# Fitting an antibody to a carrier domain's helix and loop

How do you grip a small protein whose surface mixes negative charge, greasy side chains and exposed backbone? Polar groups must be compensated for the water they give up, while their hydrophobic neighbours need a close fit. That is the problem posed by our target, a carrier domain-containing protein from Actinomycetes. Every structure and binding change we discuss comes from a computational model, with nothing observed at the bench.

Here is the target: MYEVLKDILVSELQVREEDVLPTATREEVGLDSLAVLELATALHERLGIEVQDYELLDAGTLADVARLIAERQPGG

And here is our starting antibody Fv: VH: DVQLQESGPSLVKPSQTLSLTCSVTGDSISSGVWSWIRKFPGNRLEYMGYVNPWGGTGYNPSLKSRISITRDTSKNQYYLDLNSVTTEDTATYYCANNALVYWGQGTLVTVSA VL: DIVLTQSPATLSVTPGNSVSLSCRASQSVHIILHWYQQKSHESPRLLIKARNRLMSGIPSRFSGSGSGTDFTLSINSVETEDFGMYFCQQSLGGRYTFGGGTKLEIK

The two are predicted to dock like this:
């Protein structure tokens, strides 16, 4: 799931690939409240994964975000 | 090129289950997210829900437990089942990818006694 | 749910004139607002994604603008093939809703 998250961040949200690290925080990659809404939208559109913006805002690191997304996969 | 085509009955009686098939050609459905949309008389569009690559679904709350979207990757088809229909379910039903870029032609389903 | 209100409901225009179609959201959708055209007996066609991104194959006389709650689809110098229904759609957070549509018809 982390690699899928990385691809979305780089390709959809224009985050620099070198800045996407599992230990990076949302602030370190520029995921403000609007960018988080865009991420939630991309997760639904491209993967059919439902995550609320407030849940993404509560995650500490990108590894935490990837774990949240993985928990929302059916069968996953 | 990706193409979608709806098929199923054009007339359904109240209280029955409306069942439609979307046949997809030009790409495999196995990795995509696939959805159903309907258009009521009077041009109101309603997003109904999706099925994702893991078989998971998300449904419009207005349809609650009446809706089921499933898929069969061996036939490259996905399906809509809408239970307990009333005349208010009369609409043109479209299948589409979840980005709403590729749409079927739509099929009119009339719910009438 | 986010309600999208389109106005006017019907817009009569002589080919060659320019028009603007309005879509207003009940709460902010940022820029995540899309425009579709639907002609009689056809499926919807995506014209503009994310407020102002013109889809491939769509004539440049179509353009979109706005953000937040107020959005506009503009058609510069309407051609006869442009007549039909126009819908806005928002996809913020995956809870898709559509506007009620504007019918563009010949005057």
């Amino acid at each position: 799931m982390y690699e899928v998250l990385k691809d979305i961040l780089v390709s959809e949200l224009q985050v620099r690939e070198e800045d996407v690290l599992p230990t990076a925080t949302r602030e370190e990659v520029g995921l403000d409240s609007l960018a988080v809404l865009e991420l939630a939208t991309a997760l639904h559109e491209r993967l059919g994964i439902e995550v609320q913006d407030y849940e993404l805002l509560d995650a500490g690191t990108l590894a935490d975000v990837a774990r949240l997304i993985a928990e929302r996969q059916p069968g996953g | 090129d990706v193409q979608l085509q709806e098929s199923g009955p054009s007339l359904v009686k109240p209280s029955q289950t409306l069942s439609l098939t979307c046949s997809v050609t030009g790409d495999s459905i196995s990795s995509g997210v696939w959805s159903w949309i309907r258009k009521f008389p009077g041009n109101r569009l309603e997003y109904m829900g999706y099925v994702n690559p893991w078989g998971g679904t998300g449904y419009n709350p207005s349809l609650k437990s009446r809706i089921s979207i499933t898929r069969d990757t061996s036939k490259n088809q996905y399906y809509l089942d809408l239970n307990s229909v009333t005349t208010e379910d009369t609409a043109t039903y479209y299948c589409a990818n979840n980005a709403l870029v590729y749409w079927g032609q739509g099929t009119l389903v009339t719910v009438s006694a | 749910d986010i309600v999208l209100t389109q106005s006017p409901a019907t817009l009569s225009v002589t080919p060659g004139n320019s028009v603007s179609l309005s879509c207003r959201a009940s709460q902010s959708v940022h820029i995540i607002l899309h425009w579709y055209q639907q002609k009689s007996h056809e499926s919807p066609r995506l014209l503009i994604k994310a407020r102002n991104r013109l889809m491939s194959g769509i004539p440049s006389r179509f353009s979109g603008s706005g953000s937040g709650t107020d959005f506009t689809l503009s058609i510069n110098s309407v051609e006869t093939e442009d007549f039909g229904m126009y819908f806005c759609q928002q996809s913020l957070g995956g809870r898709y809703t559509f506007g009620g549509g504007t019918k563009l018809e010949i005057k």

Numbering runs sequentially along each chain. I mark antibody residues as heavy or light, so unmarked residues belong to the target. The light chain lies along the helix bearing L34, L37, E38 and T41. The heavy chain covers that helix's end, from H44 to L47, and the loop beginning at G48. Each round edits the incumbent, our best design so far.

## The helix end and the G48 loop

We begin with heavy N98E, replacing an asparagine that hydrogen-bonds to the backbone of H44. The edit is predicted to destabilize the complex severely, so we keep the starting design. There is no reliable structure to inspect, but glutamate cannot donate a hydrogen bond as the amide can, and its extra length and charge may fit poorly here.

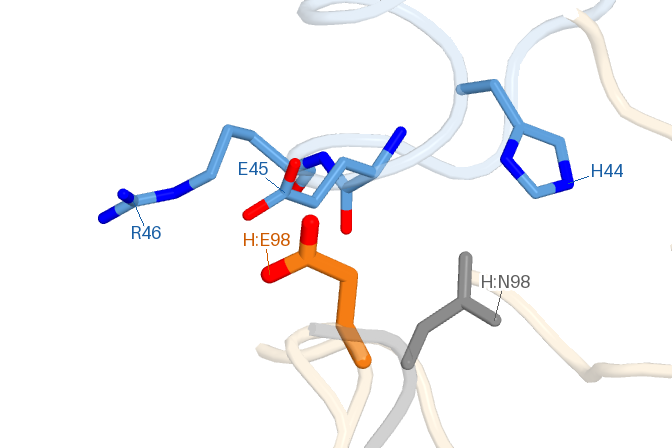
Heavy N98E is overlaid on the earlier pose near H44, E45 and R46, with the old side chain gray, the new one orange and target residues blue. Only one of the repeated predictions is pictured each time, with dashes for its possible hydrogen bonds; the discussion ignores those that don't recur across predictions.

Next is heavy Y50H. The tyrosine rests against H44 and G48 and hydrogen-bonds to E50 and the G48 backbone. This variant scores below the incumbent. Histidine keeps the G48 contacts but leaves H44 and E50. Heavy N52 also loses its G48 bond and heavy W54 loses I49, although heavy N98 gains a bond to H44. A looser fit around the loop may be the cost.

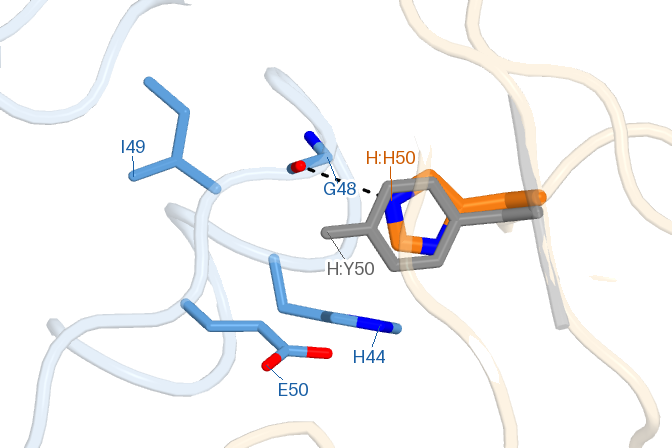
Heavy Y50H is shown with H44, G48, I49 and E50.

Heavy W54L replaces a tryptophan that spans L47, I49 and Q73. Predicted binding is weaker. Leucine reaches only Q73, and an added bond from heavy N98 to H44 does not compensate. The broad indole ring probably covers hydrophobic surface that leucine cannot.

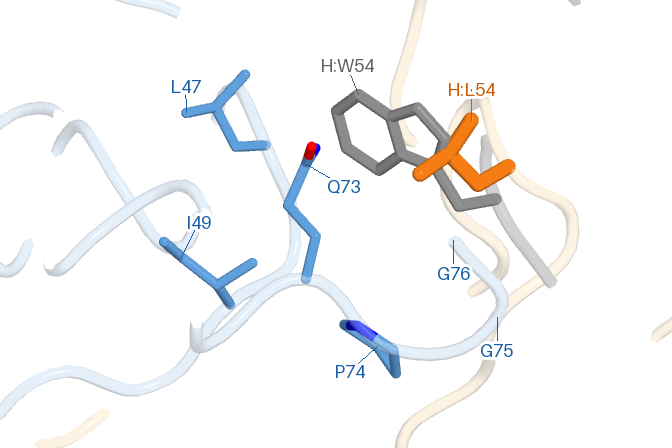
Heavy W54L appears beside L47, I49, Q73, P74, G75 and G76.

## The surfaces around L47 and L37

Round four combines heavy V33P, heavy P53L, light L92I and light G93M. Beforehand, heavy V33 meets R46, L47 and G48, while heavy P53 only grazes L47. Light L92 sits against L37, and the backbone of light G93 hydrogen-bonds to T41.

The combination comes out ahead in the prediction, and we carry all four edits forward. Heavy P33 and light I92 keep their predecessors' partners, and heavy L53 settles against L47. Light M93 retains the T41 bond while reaching L37, Q52 and D53, and heavy N98 adds a bond to H44. Fuller packing plausibly helps, but we cannot credit any single edit.

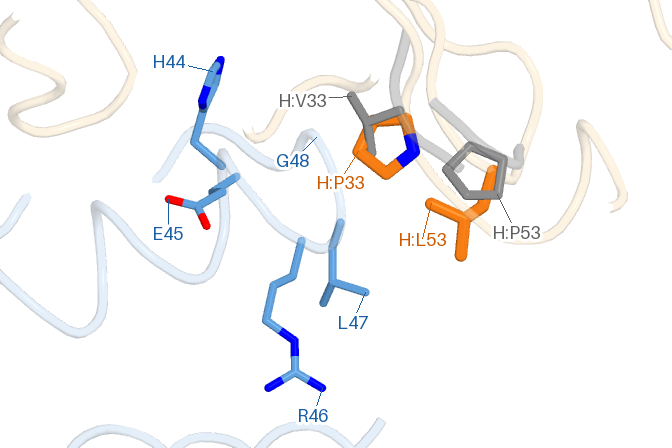
Heavy V33P and heavy P53L are drawn with H44, E45, R46, L47 and G48.

Now take heavy P33L, in CDR-H1, where the proline nestles against R46, L47 and G48. The variant scores far below the incumbent and yields no dependable pose. Since valine and proline are both accommodated here, I suspect leucine projects too far.

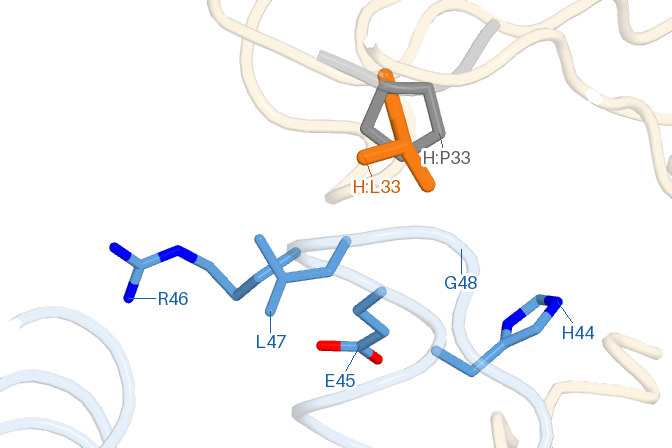
Heavy P33L is shown with H44, E45, R46, L47 and G48.

## Around H44, G48 and E50

Heavy Y50R exchanges the ring that lies against H44, G48 and E50 for a long, positive side chain. Predicted binding is much weaker. You might imagine a salt bridge to E50, but no trustworthy structure emerges to support one. Partly burying that charge beside H44 may cost too much.

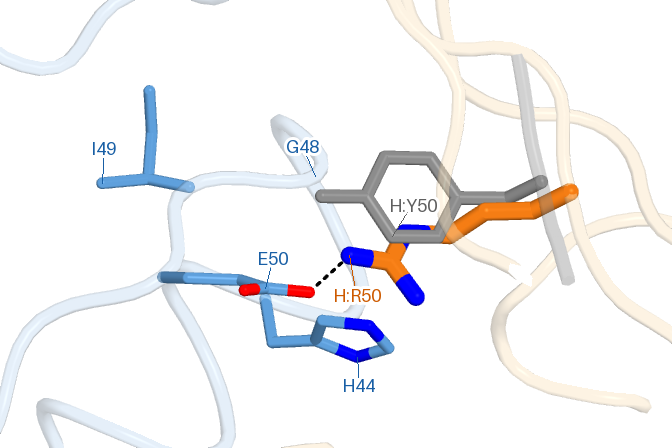
Heavy Y50R appears with H44, G48, I49 and E50.

Further along CDR-H2, heavy G58N adds a side chain where glycine scarcely reaches E50. It comes out behind in the prediction. Yet the asparagine now rests against E50, and the backbone of light G94 gains a hydrogen bond to H44. These contacts do not explain the decline; perhaps the backbone needs glycine's flexibility.

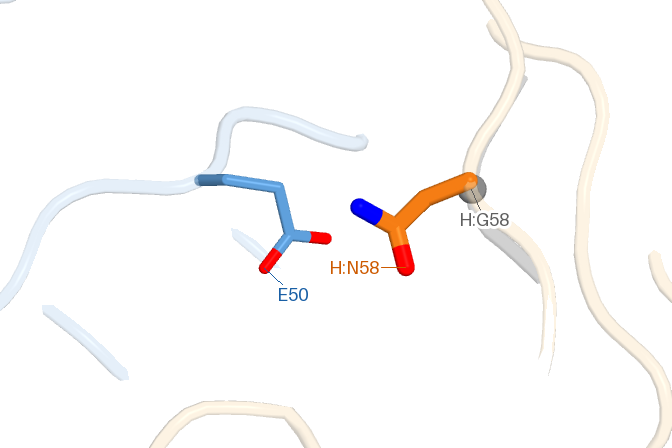
Heavy G58N is drawn beside E50.

With heavy N52H, we alter an asparagine that touches G48 and hydrogen-bonds to its backbone. The design is predicted to bind far worse, and its placement is uncertain. The larger ring probably cannot reproduce the amide's bonding geometry so close to the target's main chain.

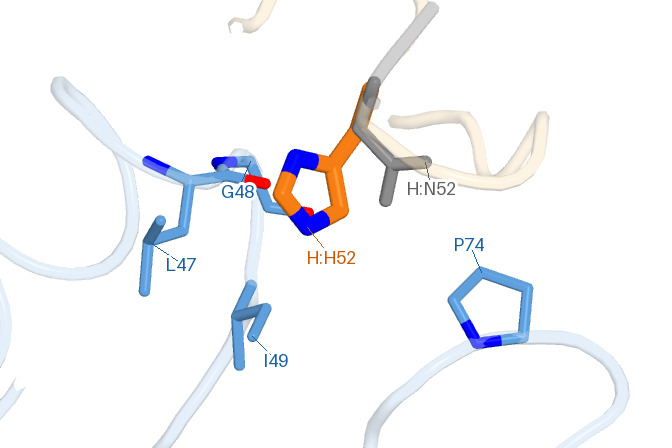
Heavy N52H is laid onto the earlier pose with L47, G48, I49 and P74.

Round nine tries heavy N98K. In this incumbent, the asparagine bonds to both the backbone and side chain of H44. Lysine is predicted to destabilize the complex greatly, leaving no reliable contacts to read. Both charges have now fared badly, which suggests that this spot suits a short, neutral, polar group.

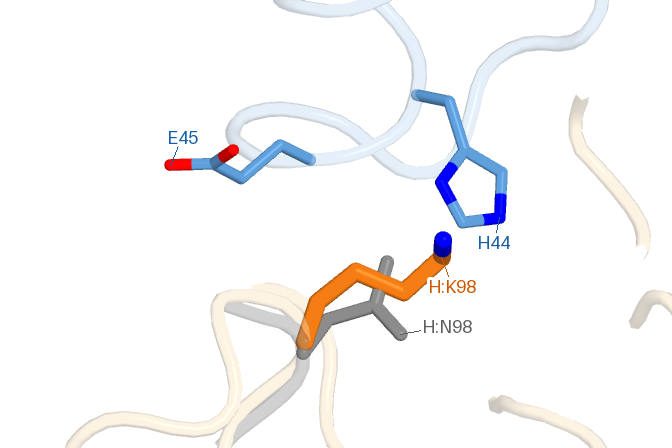
Heavy N98K is superimposed on the earlier pose beside H44 and E45.

## Across both chains, from E38 to P74

Round ten brings together heavy Y50L, heavy N98F, light I31R and light I32V. Heavy Y50 contacts H44, G48 and E50, and heavy N98 bonds to H44. Light I31 brushes E38, while light I32 lies against L37, E38 and T41. The set scores far below the incumbent, without a credible pose. Losing the heavy N98 amide would fit earlier rounds, but this result cannot judge the edits individually.

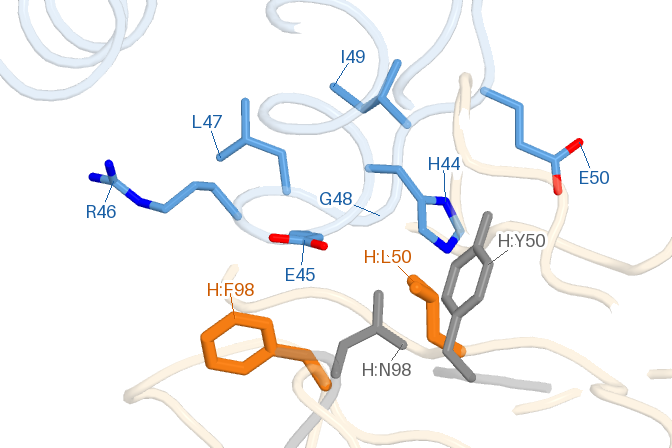
Heavy Y50L and heavy N98F are shown with the target stretch from H44 to E50.

We revisit heavy W54L, now in a design whose tryptophan touches M1 and P74 as well as L47, I49 and Q73. It is again predicted to bind worse, with only Q73 still in contact. Seeing this in two backgrounds strengthens the case for a broad ring.

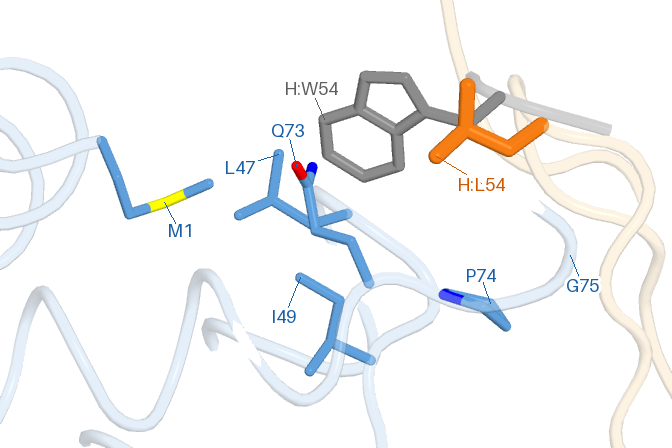
Heavy W54L appears among M1, L47, I49, Q73, P74 and G75.

In CDR-L3, light S91D replaces a serine that makes glancing contact with T41. Predicted binding is far weaker, and the geometry is unresolved. A carboxylate may be hard to bury against a helix already carrying E38 and E45.

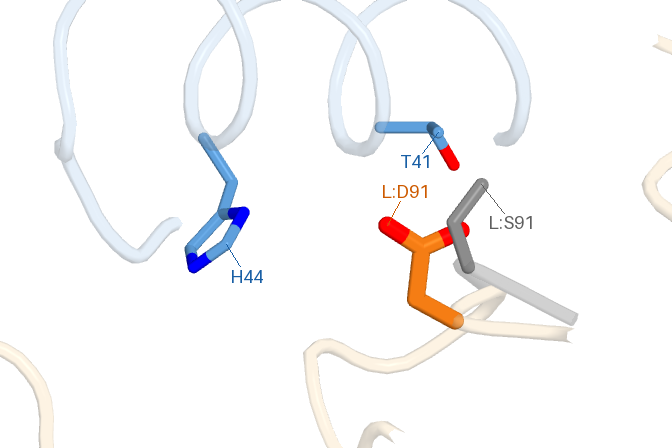
Light S91D is overlaid on the earlier pose with T41 and H44.

In CDR-L1, light I31H replaces the isoleucine that just reaches E38. The edit is predicted to stabilize the complex and joins the incumbent. Histidine lies against E38 and hydrogen-bonds to it, although light I32 loses its packing with L37, E38 and T41. Giving the glutamate a polar partner apparently outweighs that loss.

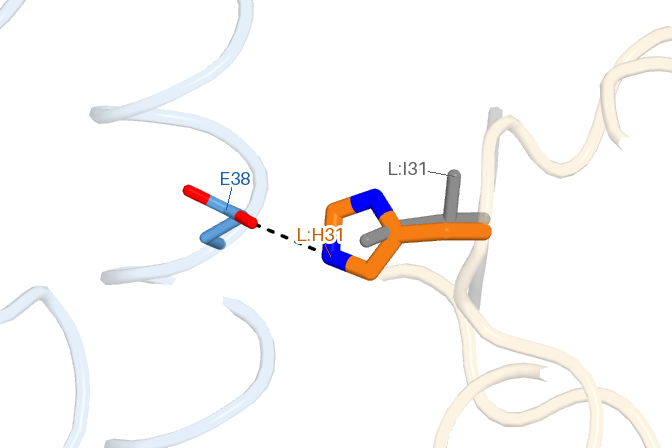
Light I31H is drawn next to E38.

Back in CDR-H2, heavy G56D changes a glycine that skims P74. The variant comes out far behind in the prediction. With no dependable structure, we can only infer that aspartate crowds the target's tail or strains a turn that relies on glycine.

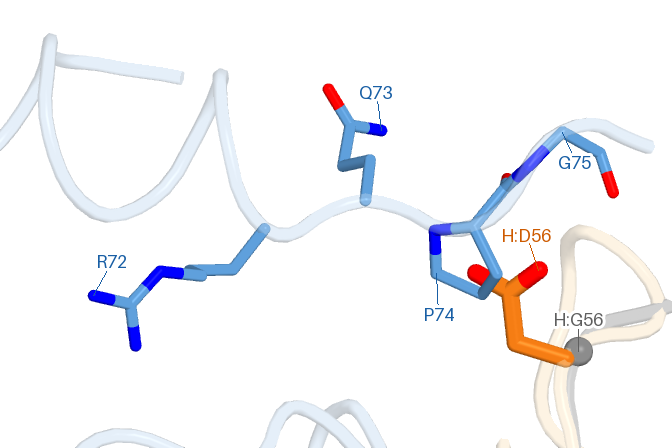
Heavy G56D is placed on the earlier pose with R72, Q73, P74 and G75.

## H44, T41 and their surroundings

Now consider heavy Y50L alone. The tyrosine lies against H44, G48 and E50, with hydrogen bonds to E50 and the G48 backbone. This design scores above the incumbent and takes its place. Leucine gives up those bonds but keeps the H44 and G48 packing, while heavy N52 gains a bond to the Q73 backbone.

Nonpolar contact with H44, which histidine lost, may therefore matter more than hydrogen bonds that must compete with water. Notice also that this edit was part of round ten: a poor combination can conceal a useful member.

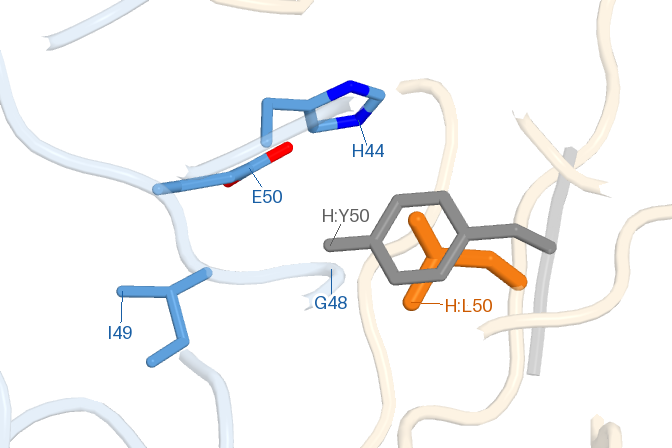
Heavy Y50L is shown with H44, G48, I49 and E50.

Light S91T adds a methyl group to the serine at the edge of T41. Predicted binding is about the same, so we retain serine. Threonine makes equally faint contact. Set beside aspartate, it suggests that a small neutral residue is tolerated here.

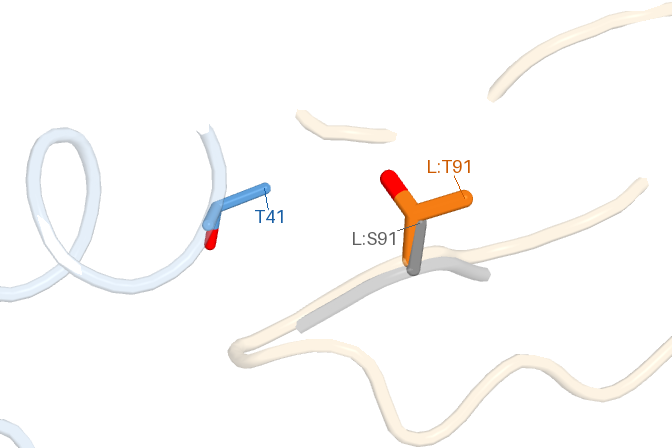
Light S91T appears beside T41.

Round seventeen combines heavy L50E, heavy L53I, heavy G56T and light I32L. Going in, heavy L50 covers H44 and G48, heavy L53 meets L47, heavy G56 grazes Q73, P74 and G75, and light I32 rests on T41. The variant is predicted to bind much worse, and the incumbent stands.

Several contacts do appear. Heavy E50 hydrogen-bonds to H44, heavy I53 makes a backbone bond with L47, and heavy T56 meets P74, while light L32 keeps T41. Light M93 gains L37, and heavy W54 trades L47 for R72 and P74. However, heavy N52 loses its Q73 bond, and heavy E50 sits close to the target's own E50. Repulsion is a likely contributor, though this round does not isolate it.

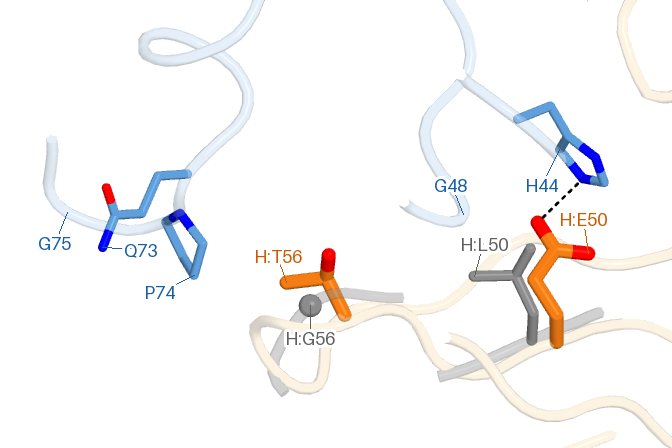
Heavy L50E and heavy G56T are drawn with H44, G48, Q73, P74 and G75.

## The whole interface

Our best design comes from round fifteen and is predicted to bind far better than the start, with a confidently modelled interface. It carries V33P, Y50L and P53L in the heavy chain, and I31H, L92I and G93M in the light chain.

Here is its sequence: VH: DVQLQESGPSLVKPSQTLSLTCSVTGDSISSGPWSWIRKFPGNRLEYMGLVNLWGGTGYNPSLKSRISITRDTSKNQYYLDLNSVTTEDTATYYCANNALVYWGQGTLVTVSA VL: DIVLTQSPATLSVTPGNSVSLSCRASQSVHHILHWYQQKSHESPRLLIKARNRLMSGIPSRFSGSGSGTDFTLSINSVETEDFGMYFCQQSIMGRYTFGGGTKLEIK

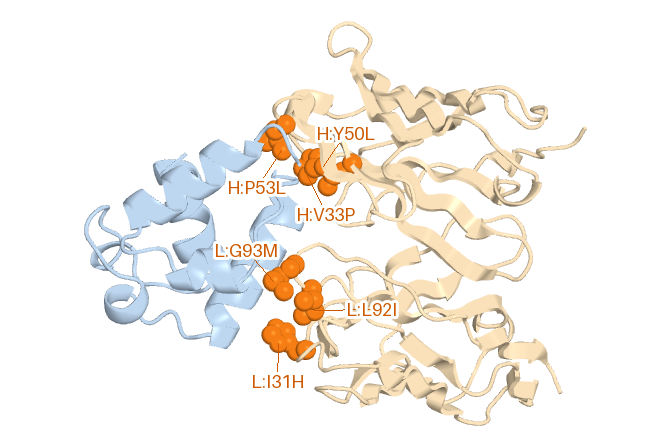
The final complex shows the target in pale blue, the binder in pale orange, and side chains that differ from the start as orange spheres.

So what does this target want? The predictions favor short, neutral amides at heavy 98 and heavy 52, bonding to the backbone at H44 and G48. Around them, they favor nonpolar shapes: a compact residue at heavy 33, leucine at heavy 50, and tryptophan at heavy 54, spanning L47, I49 and Q73.

Along the helix, they favor histidine at light 31 as a partner for E38. Hydrophobic heavy L53, light I92 and light M93 are supported only as a group with heavy P33. Light K49 pairs with E45 and light Y96 lies against H44, though neither is varied.

The predictions argue against charge at heavy 50 or heavy 98, aspartate at light 91, a ring at heavy 52, and the replacements tried for the glycines at heavy 56 and heavy 58. Extra contacts alone do not ensure stronger predicted binding; each side chain's size and charge must also suit the patch it faces.